The target was a response regulator from Mucilaginibacter, in a sequence that may be just one domain of the protein.

Target sequence: MKRILVIDDDEDLLEIFSLIFKDAGYNIVTSNHSETAQQIVEIGPDLVILDIRIAGSPQNGGEICSAIKQKFRDAPIPVLLISGETNISDIAFGCGADGFIKKPFDIDSLLTEIKHYFK

The binder was a minibinder of 66 residues, and its starting sequence was: MSFREYLKESNGKDDDAALRYYLRMLQQYLVERKEGKADPDDISEAFKEVKKIFRRRKARRERKRQ

Predicted complex (target, then binder):
């Protein structure tokens, strides 16, 4: 069973992801605050979905993404950014994210997209 | 006729279409809430409908395993 970690400050959006991914047969972990790269190691996700902006966080999503990529250089974990901002592709490129998800997303498109990142 | 009214008339036979509709409306309501424009009851109702659909999907999977 693949594990997905979703980090977003909107608890209702986290609930949407939880409903979708549980129904699709994933193990989902949600967090409404930033996680350090070490905390992410301990969670052990197969995919991270990460909001660019996390209210109350000392780090933004781009900084968290860069830290994950540095920590996991030898055993990479896919990271997707999520945002409603039009410049998400530029931010994803700048922080080394493997891809991005625009809000609002379609459930079928979301599930199809994330399959590309599992082995 | 609204999509909600359509689904009520069809007795929810098209759960996949209803799920796509309510999930999109939920996301839109969350954006509008940040702008101070959303009715909390609309968010709560859409979540209720989404959860009903997912519960039906789970129940169908469990029946097929018997």
């Amino acid at each position: 069973m693949k594990r997905i970690l979703v980090i977003d400050d909107d608890e209702d959006l986290l609930e949407i992801f939880s409903l979708i991914f549980k129904d699709a047969g994933y193990n989902i972990v949600t967090s409404n605050h930033s996680e350090t790269a070490q905390q992410i190691v301990e969670i052990g996700p197969d995919l991270v979905i990460l909001d660019i902006r996390i209210a109350g966080s000392p780090q933004n999503g781009g900084e968290i993404c860069s830290a994950i990529k540095q920590k996991f250089r030898d055993a990479p974990i896919p990271v997707l950014l999520i945002s409603g901002e039009t410049n998400i592709s530029d931010i994803a490129f700048g922080c080394g994210a493997d891809g991005f998800i625009k809000k609002p997303f379609d459930i079928d498109s979301l599930l199809t997209e994330i399959k590309h990142y599992f082995k | 006729m609204s999509f909600r009214e359509y689904l009520k008339e069809s007795n929810g036979k098209d759960d996949d279409a209803a799920l796509r509709y309510y999930l999109r409306m939920l996301q839109q309501y969350l954006v509008e809430r940040k702008e101070g424009k959303a009715d909390p009851d609309d968010i709560s109702e859409a979540f209720k409908e989404v959860k009903k659909i997912f519960r039906r999907r789970k129940a169908r999977r469990e029946r097929k395993r018997q």

Every structure and every effect described here came from a structure prediction model, through its own scoring of the interface, and nothing was measured at the bench.

The first mutant carried K51F. In the starting design, the first incumbent, K51 sat on helix 3 of the binder, where it formed a salt bridge with E15 of the target and lay along L19. The replacement was predicted to weaken binding, so the starting design stayed in place. In the model the binder settled in a different pose, with F51 against the target's K103 and P104. An uncharged ring cannot pair with E15, which may be part of the cost, although the shift in pose makes any single cause uncertain.

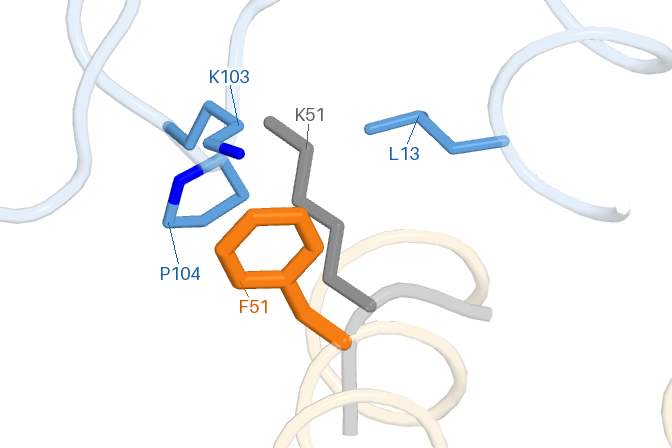
K51F in the mutant's pose with the old binder laid onto it, showing the old side chain in gray, the new one in orange and the target's L13, K103 and P104 in blue. Throughout, dashed lines are the polar contacts of just the one model drawn; only those that persist from model to model count as bonds in the text.

Next came R24Y, on helix 2 of the binder. R24 had only grazed the target's P104. The mutant was predicted to bind more tightly than the incumbent and took its place. Y24 lay squarely against P104, and the binder's R20, already paired with D108 of the target, gained a salt bridge with D106. A likely reason is that an aromatic ring suits a proline surface better than a charged, flexible chain does.

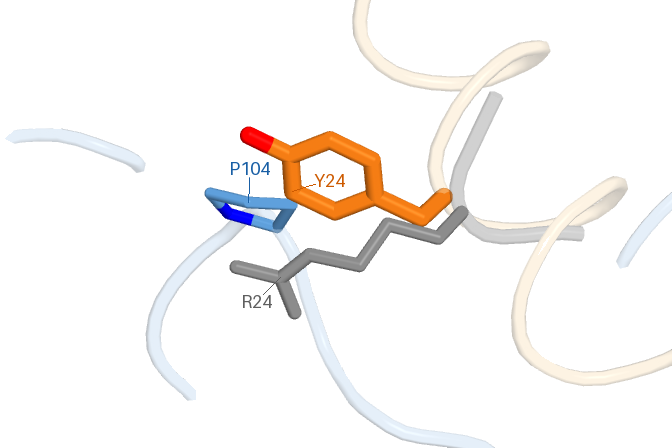
R24Y beside P104 of the target.

Two replacements on helix 2 were then made together, R20H and K34Y. R20 held salt bridges with the target's D106 and D108, while K34 made only slight contact with D9 and D10. The double mutant underperformed the incumbent in silico and was dropped. H20 hydrogen-bonded to D106 and D108 and touched I107; Y34 did little more than brush R53 of the target. Histidine carries at most a partial positive charge at neutral pH, so it may have answered the two aspartates less well than arginine. The share of each replacement was not resolved.

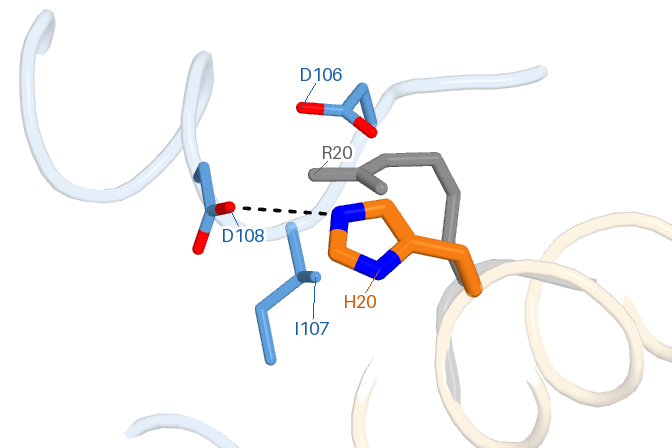
R20H with D106, I107 and D108 of the target.

The following mutant paired K34R on helix 2 with R57K on helix 3. K34 again started from its light contact with D9 and D10, and R57 both lay against the target's D23 and formed a salt bridge with it. Predicted binding was reduced, and the incumbent stayed. R34 ended up near R53 and K103 of the target, both positively charged like itself. K57 kept the salt bridge with D23 but lost the broader contact. Like charges near R34 may have contributed, but the pair could not be separated here.

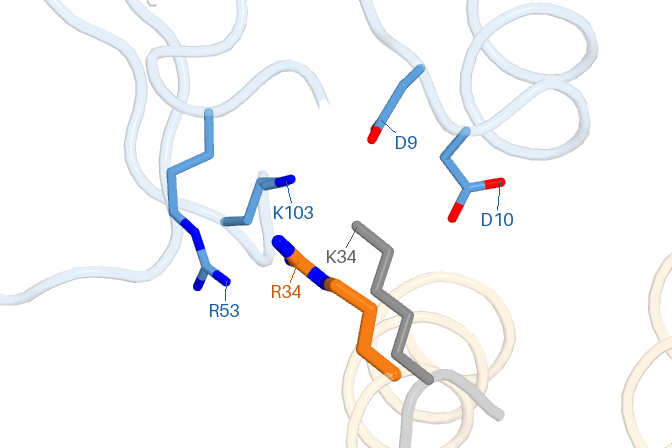
K34R with D9, D10, R53 and K103 of the target.

Three replacements on helix 2 followed: L26M, R33P and K34R. L26 rested on the target's I16, R33 formed salt bridges with D10 and D12, and K34 touched D9 and D10 lightly. The triple mutant was expected to be a far weaker binder, and none of it was kept. M26 still covered I16, but neither P33 nor R34 held a lasting contact with the target. Elsewhere, the binder's L19 lost I107, while L23 gained I16, V31 gained K103 and K51 regained its salt bridge with E15. Proline has no charge to offer D10 and D12, a plausible part of the loss, though the three changes were never tested apart.

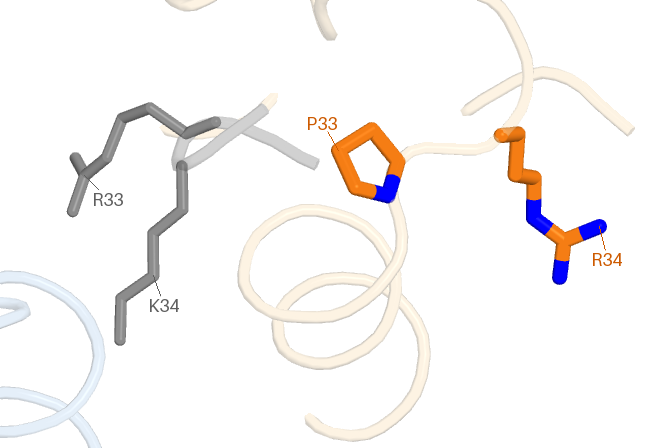
R33P and K34R in the mutant's pose, with the old binder laid onto it.

F54L was tested alone. F54, on helix 3, lay across L19, I20, D23 and I107 of the target. The mutant was predicted to bind much more weakly, and phenylalanine was retained. L54 reached only L19 and D23. The binder's K51 gained a salt bridge with E15, and R57 lost its packing against D23. The smaller, non-aromatic side chain probably covered too little of this greasy patch, and the new salt bridge did not make up for it.

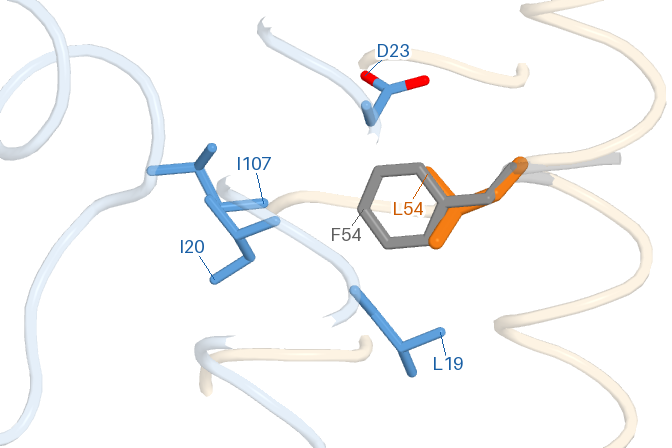
F54L with L19, I20, D23 and I107 of the target.

R57K, seen earlier alongside K34R, was now made by itself. R57 on helix 3 both lay against the target's D23 and paired with its charge. On its own, the replacement was predicted to weaken binding, so arginine remained. K57 kept the salt bridge but not the packing. Since the charge was the same, the larger head group of arginine probably mattered here. This result also showed that R57K was unfavorable without K34R, whose own effect stayed unknown.

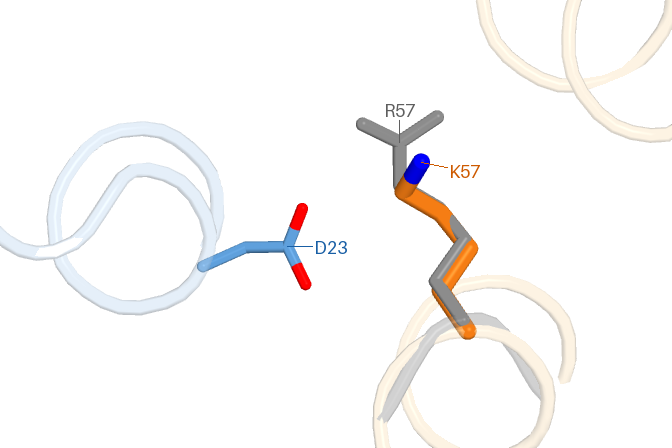
R57K beside D23 of the target.

The next mutant joined L30Y on helix 2 with R57L on helix 3. L30 lay against D12 and L13 of the target, and R57 had its usual double hold on D23. The pair underperformed the incumbent in silico by a wide margin and was rejected. The model gave no placement of the mutant that could be relied on, so its contacts explain nothing. On chemistry alone, leucine cannot pair with the charge of D23, which would fit the loss, but the effect of Y30 could not be told apart from it.

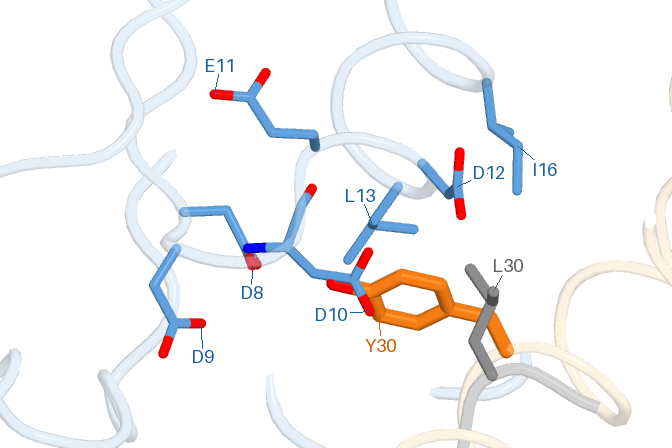
L30Y laid onto the earlier design's pose, with D8, D9, D10, E11, D12, L13 and I16 of the target.

R33E on helix 2 and F54I on helix 3 were made together. R33 was bridging the target's D10 and D12, and F54 covered L19, I20, D23 and I107. Predicted binding was greatly reduced, and the incumbent held. Once more the model offered no trustworthy pose. Glutamate would bring a negative charge toward two aspartates, and that repulsion is a reasonable suspect; how much F54I added was left open.

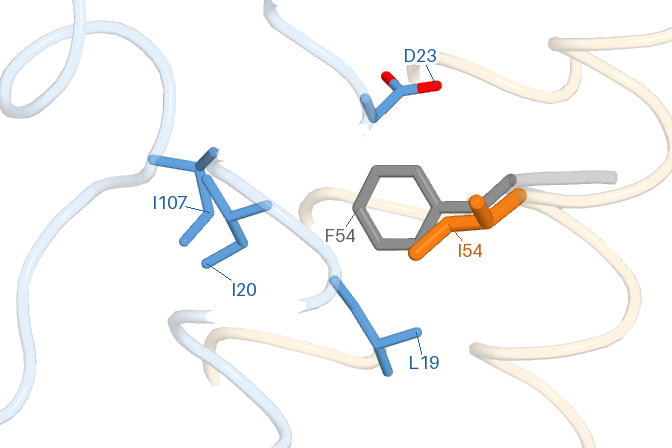
F54I with L19, I20, D23 and I107 of the target.

L23V and Q27V, both on helix 2, formed the next pair. L23 lay against I20 and I107 of the target. Q27 covered P104 and F105, and its side chain hydrogen-bonded to the backbone of F105. The double mutant outperformed the incumbent in silico and replaced it. V23 made only light contact with I16, I20 and F105, but V27 lay against L13, K103, P104 and F105. Nearby, the binder's R20 gained packing on I107 and D108, and Y24 gained F105. An apolar side chain at 27 may simply have suited this largely apolar surface better than a polar one, even without the hydrogen bond. The two valines were not tried separately.

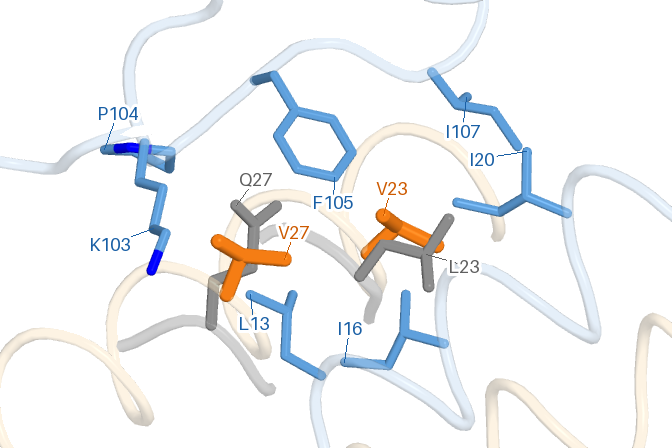
L23V and Q27V with L13, I16, I20, K103, P104, F105 and I107 of the target.

L19F on helix 2 was combined with R61Y on helix 3. L19 touched the target's I107, and R61 formed a salt bridge with D23. The mutant was expected to be a much weaker binder, and both positions kept their original residues. F19 still met I107, whereas Y61 found no stable partner on the target. Losing a positive charge opposite D23 is the likelier explanation, but a poor fit of the larger ring at 19 could not be excluded.

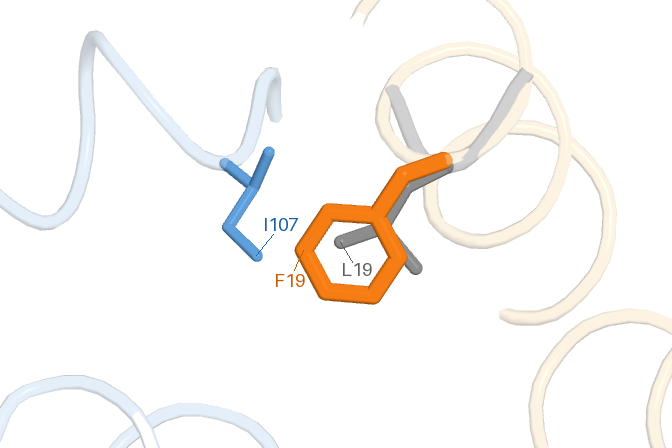
L19F beside I107 of the target.

E32Q changed a helix 2 residue that had no lasting contact with the target. Predicted binding was unchanged, and the incumbent was kept. Q32 made no lasting contact either, although the binder's V23 now rested on I107. Removing a charge that faced no partner probably had little to act on.

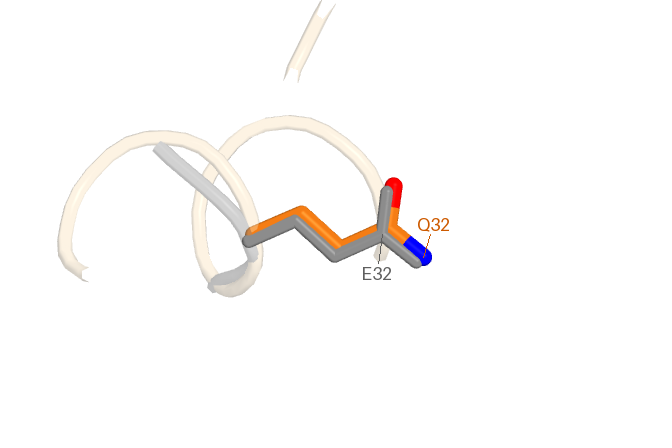
E32Q, with no target residue close enough to be drawn.

L30F revisited position 30 on helix 2, this time alone. L30 lay against the target's D12 and L13. The replacement was predicted to weaken binding, and leucine stayed. F30 in fact touched more of the target, namely D10, D12, L13 and I16, and the binder's K34 hydrogen-bonded to the backbone of R53. In exchange, L26 lost its place on I16. The larger ring may have crowded out that neighbor, so more contacts at one position did not mean a better interface.

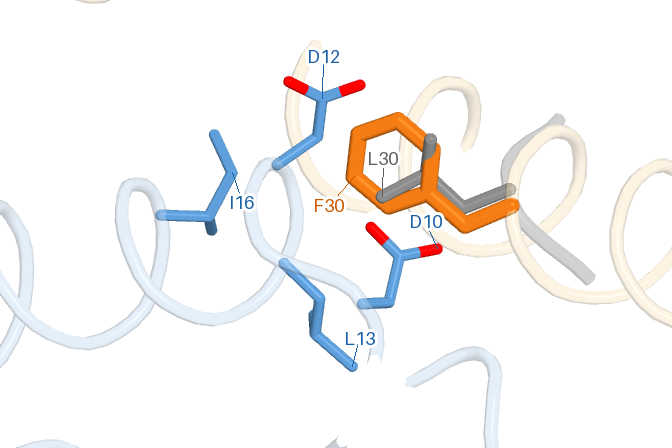
L30F with D10, D12, L13 and I16 of the target.

Three replacements came next: V27F and R33S on helix 2, and F47Y on helix 3. V27 covered L13, K103, P104 and F105 of the target; R33 bridged D10 and D12; F47 lay on D12, E15 and I16. The triple mutant was predicted to bind far more weakly and was discarded. No pose could be trusted, so the contacts give no account of the result. Serine cannot supply the positive charge that R33 offered the two aspartates, which probably hurt, but blame could not be divided among the three.

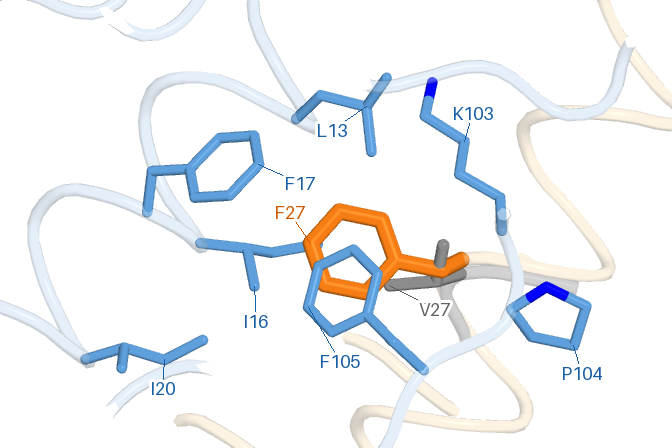
V27F with L13, I16, F17, I20, K103, P104 and F105 of the target.

F47M and K51R, both on helix 3, were tested as a pair. F47 again lay on D12, E15 and I16, and K51 formed a salt bridge with E15. In this case predicted binding held level, and the incumbent was not replaced. M47 kept D12 and I16, R51 kept the salt bridge with E15, and the binder's V27 lost L13. Both replacements preserved the character of the original, one apolar and the other positively charged, which would account for the small effect.

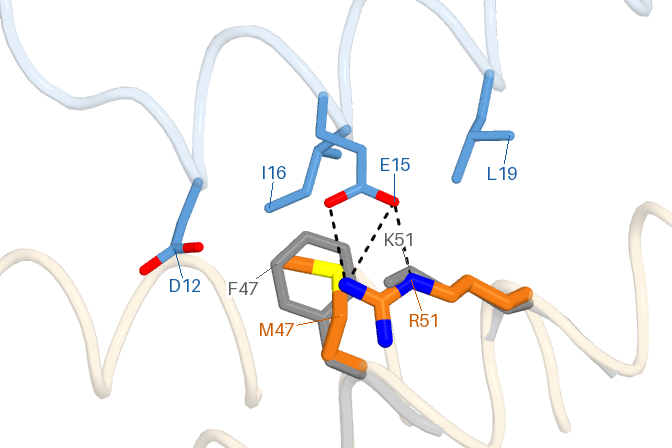
F47M and K51R with D12, E15, I16 and L19 of the target.

The next mutant combined L30F and K34R on helix 2 with F47V on helix 3. L30 touched D12 and L13 of the target, K34 formed a salt bridge with D9 while sitting near the like charge of K103, and F47 lay on D12, E15 and I16. The combination was predicted to bind more weakly than the incumbent, which stayed. F30 kept D12 and L13, and R34 formed salt bridges with D8, D9 and D51, still close to K103. V47 lost the target altogether, and L26 again lost I16, though V23 picked it up. Valine was probably too small to reach the surface from position 47, and the added salt bridges did not rescue the set.

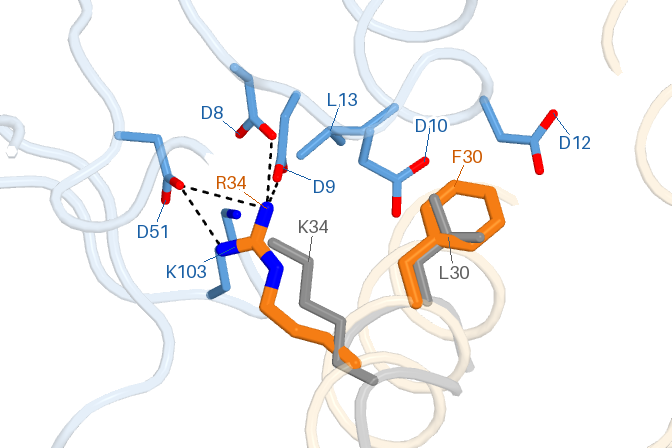
L30F and K34R with D8, D9, D10, D12, L13, D51 and K103 of the target.

Y29F and V31E on helix 2 were then joined with F47M on helix 3. Y29 had no lasting contact with the target, V31 lay against K103, and F47 covered D12, E15 and I16. This triple mutant was predicted to strengthen binding and became the new incumbent. F29 remained without a partner. E31 still lay against K103 and now formed a salt bridge with it, while M47 held D12 and I16. Two contacts were lost, V27 with L13 and K34 with D9. The new pairing of opposite charges at K103 is the most evident gain, but the three replacements were not isolated.

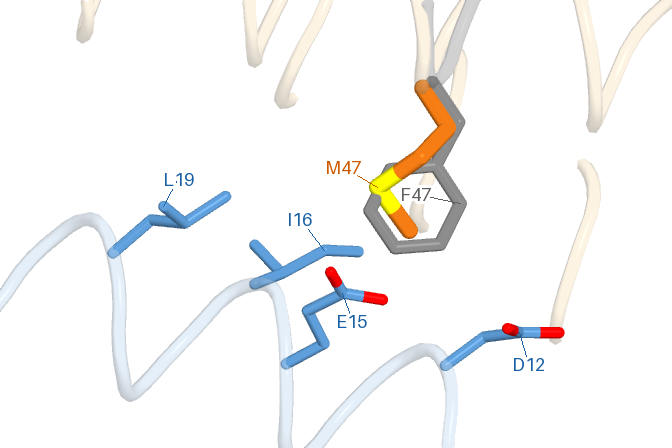
F47M with D12, E15, I16 and L19 of the target.

E45L altered a helix 3 residue with no lasting contact to the target. The mutant matched the incumbent in predicted binding and was not carried forward. L45 stayed clear of the target too, while V27 regained L13. With nothing opposite position 45, the change from charged to apolar probably had little influence on the interface.

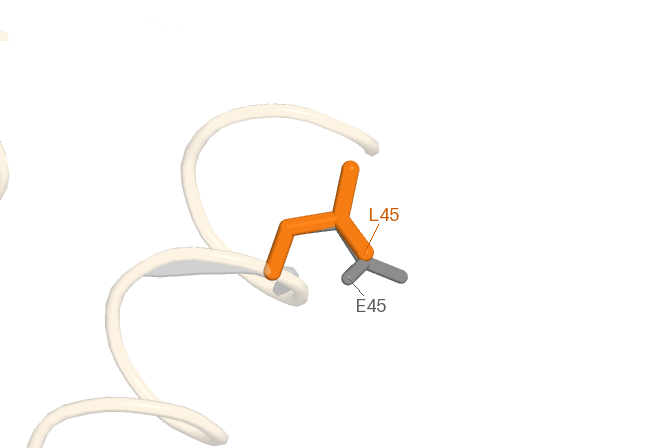
E45L, with no target residue close enough to be drawn.

Y24F returned to a position changed earlier. Y24 on helix 2 lay against P104 and F105 of the target. Predicted binding was again unchanged, and tyrosine was retained. F24 covered the same two residues. The aromatic ring, common to both, probably did most of the work, with the hydroxyl adding little.

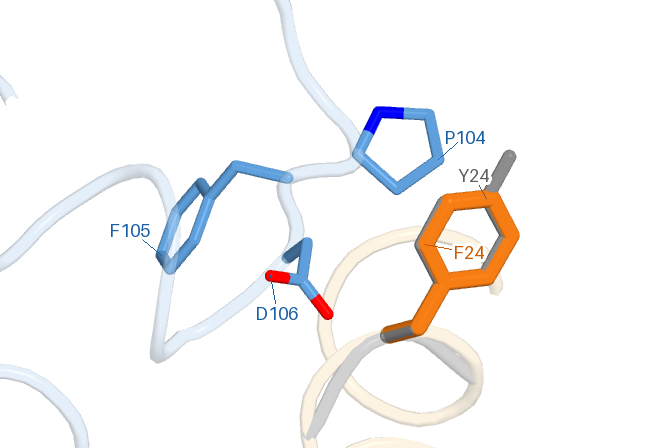
Y24F with P104, F105 and D106 of the target.

The best design overall was therefore the incumbent that carried R24Y, L23V, Q27V, Y29F, V31E and F47M. It was predicted to bind far more tightly than the starting design, and its modelled interface was a confident one. Its sequence was: MSFREYLKESNGKDDDAALRYYVYMLVQFLEERKEGKADPDDISEAMKEVKKIFRRRKARRERKRQ

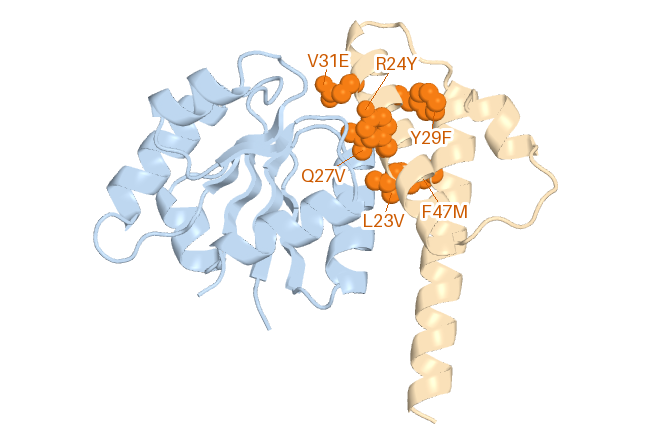
The whole final complex, with the target in pale blue, the binder in pale orange and the side chains that differ from the start as orange spheres.

Taken together, the predictions favored a binder that met this target with two helices, each mixing apolar and charged side chains. On helix 2, position 24 wanted an aromatic ring against P104 and F105, and tyrosine and phenylalanine served equally. Valine at 27 suited the same area, although it arrived together with L23V. Leucine was favored at 30, where phenylalanine did worse even alone, and L26 supplied apolar cover for I16. On helix 3, F54 was the clearest apolar anchor, since trimming it to leucine was costly by itself. Position 47 accepted methionine or phenylalanine; valine and tyrosine appeared only in losing combinations.

Charge had to match the surface. The predictions favored arginine at 57 for D23, and lysine there was a poorer substitute. They also leaned toward keeping R61 for D23, R33 for D10 and D12, and R20 for D106 and D108, though replacements at these three were only ever tried in company. At 51, a positive charge facing E15 looked useful, and arginine, tested beside F47M, seemed as acceptable as lysine. Glutamate at 31 fitted K103, with its separate contribution still unknown.

The predictions advised against removing positive charge opposite the target's aspartates, shrinking F54, or enlarging L30 for the sake of extra contacts. Replacements at 32 and 45, away from the target, changed little.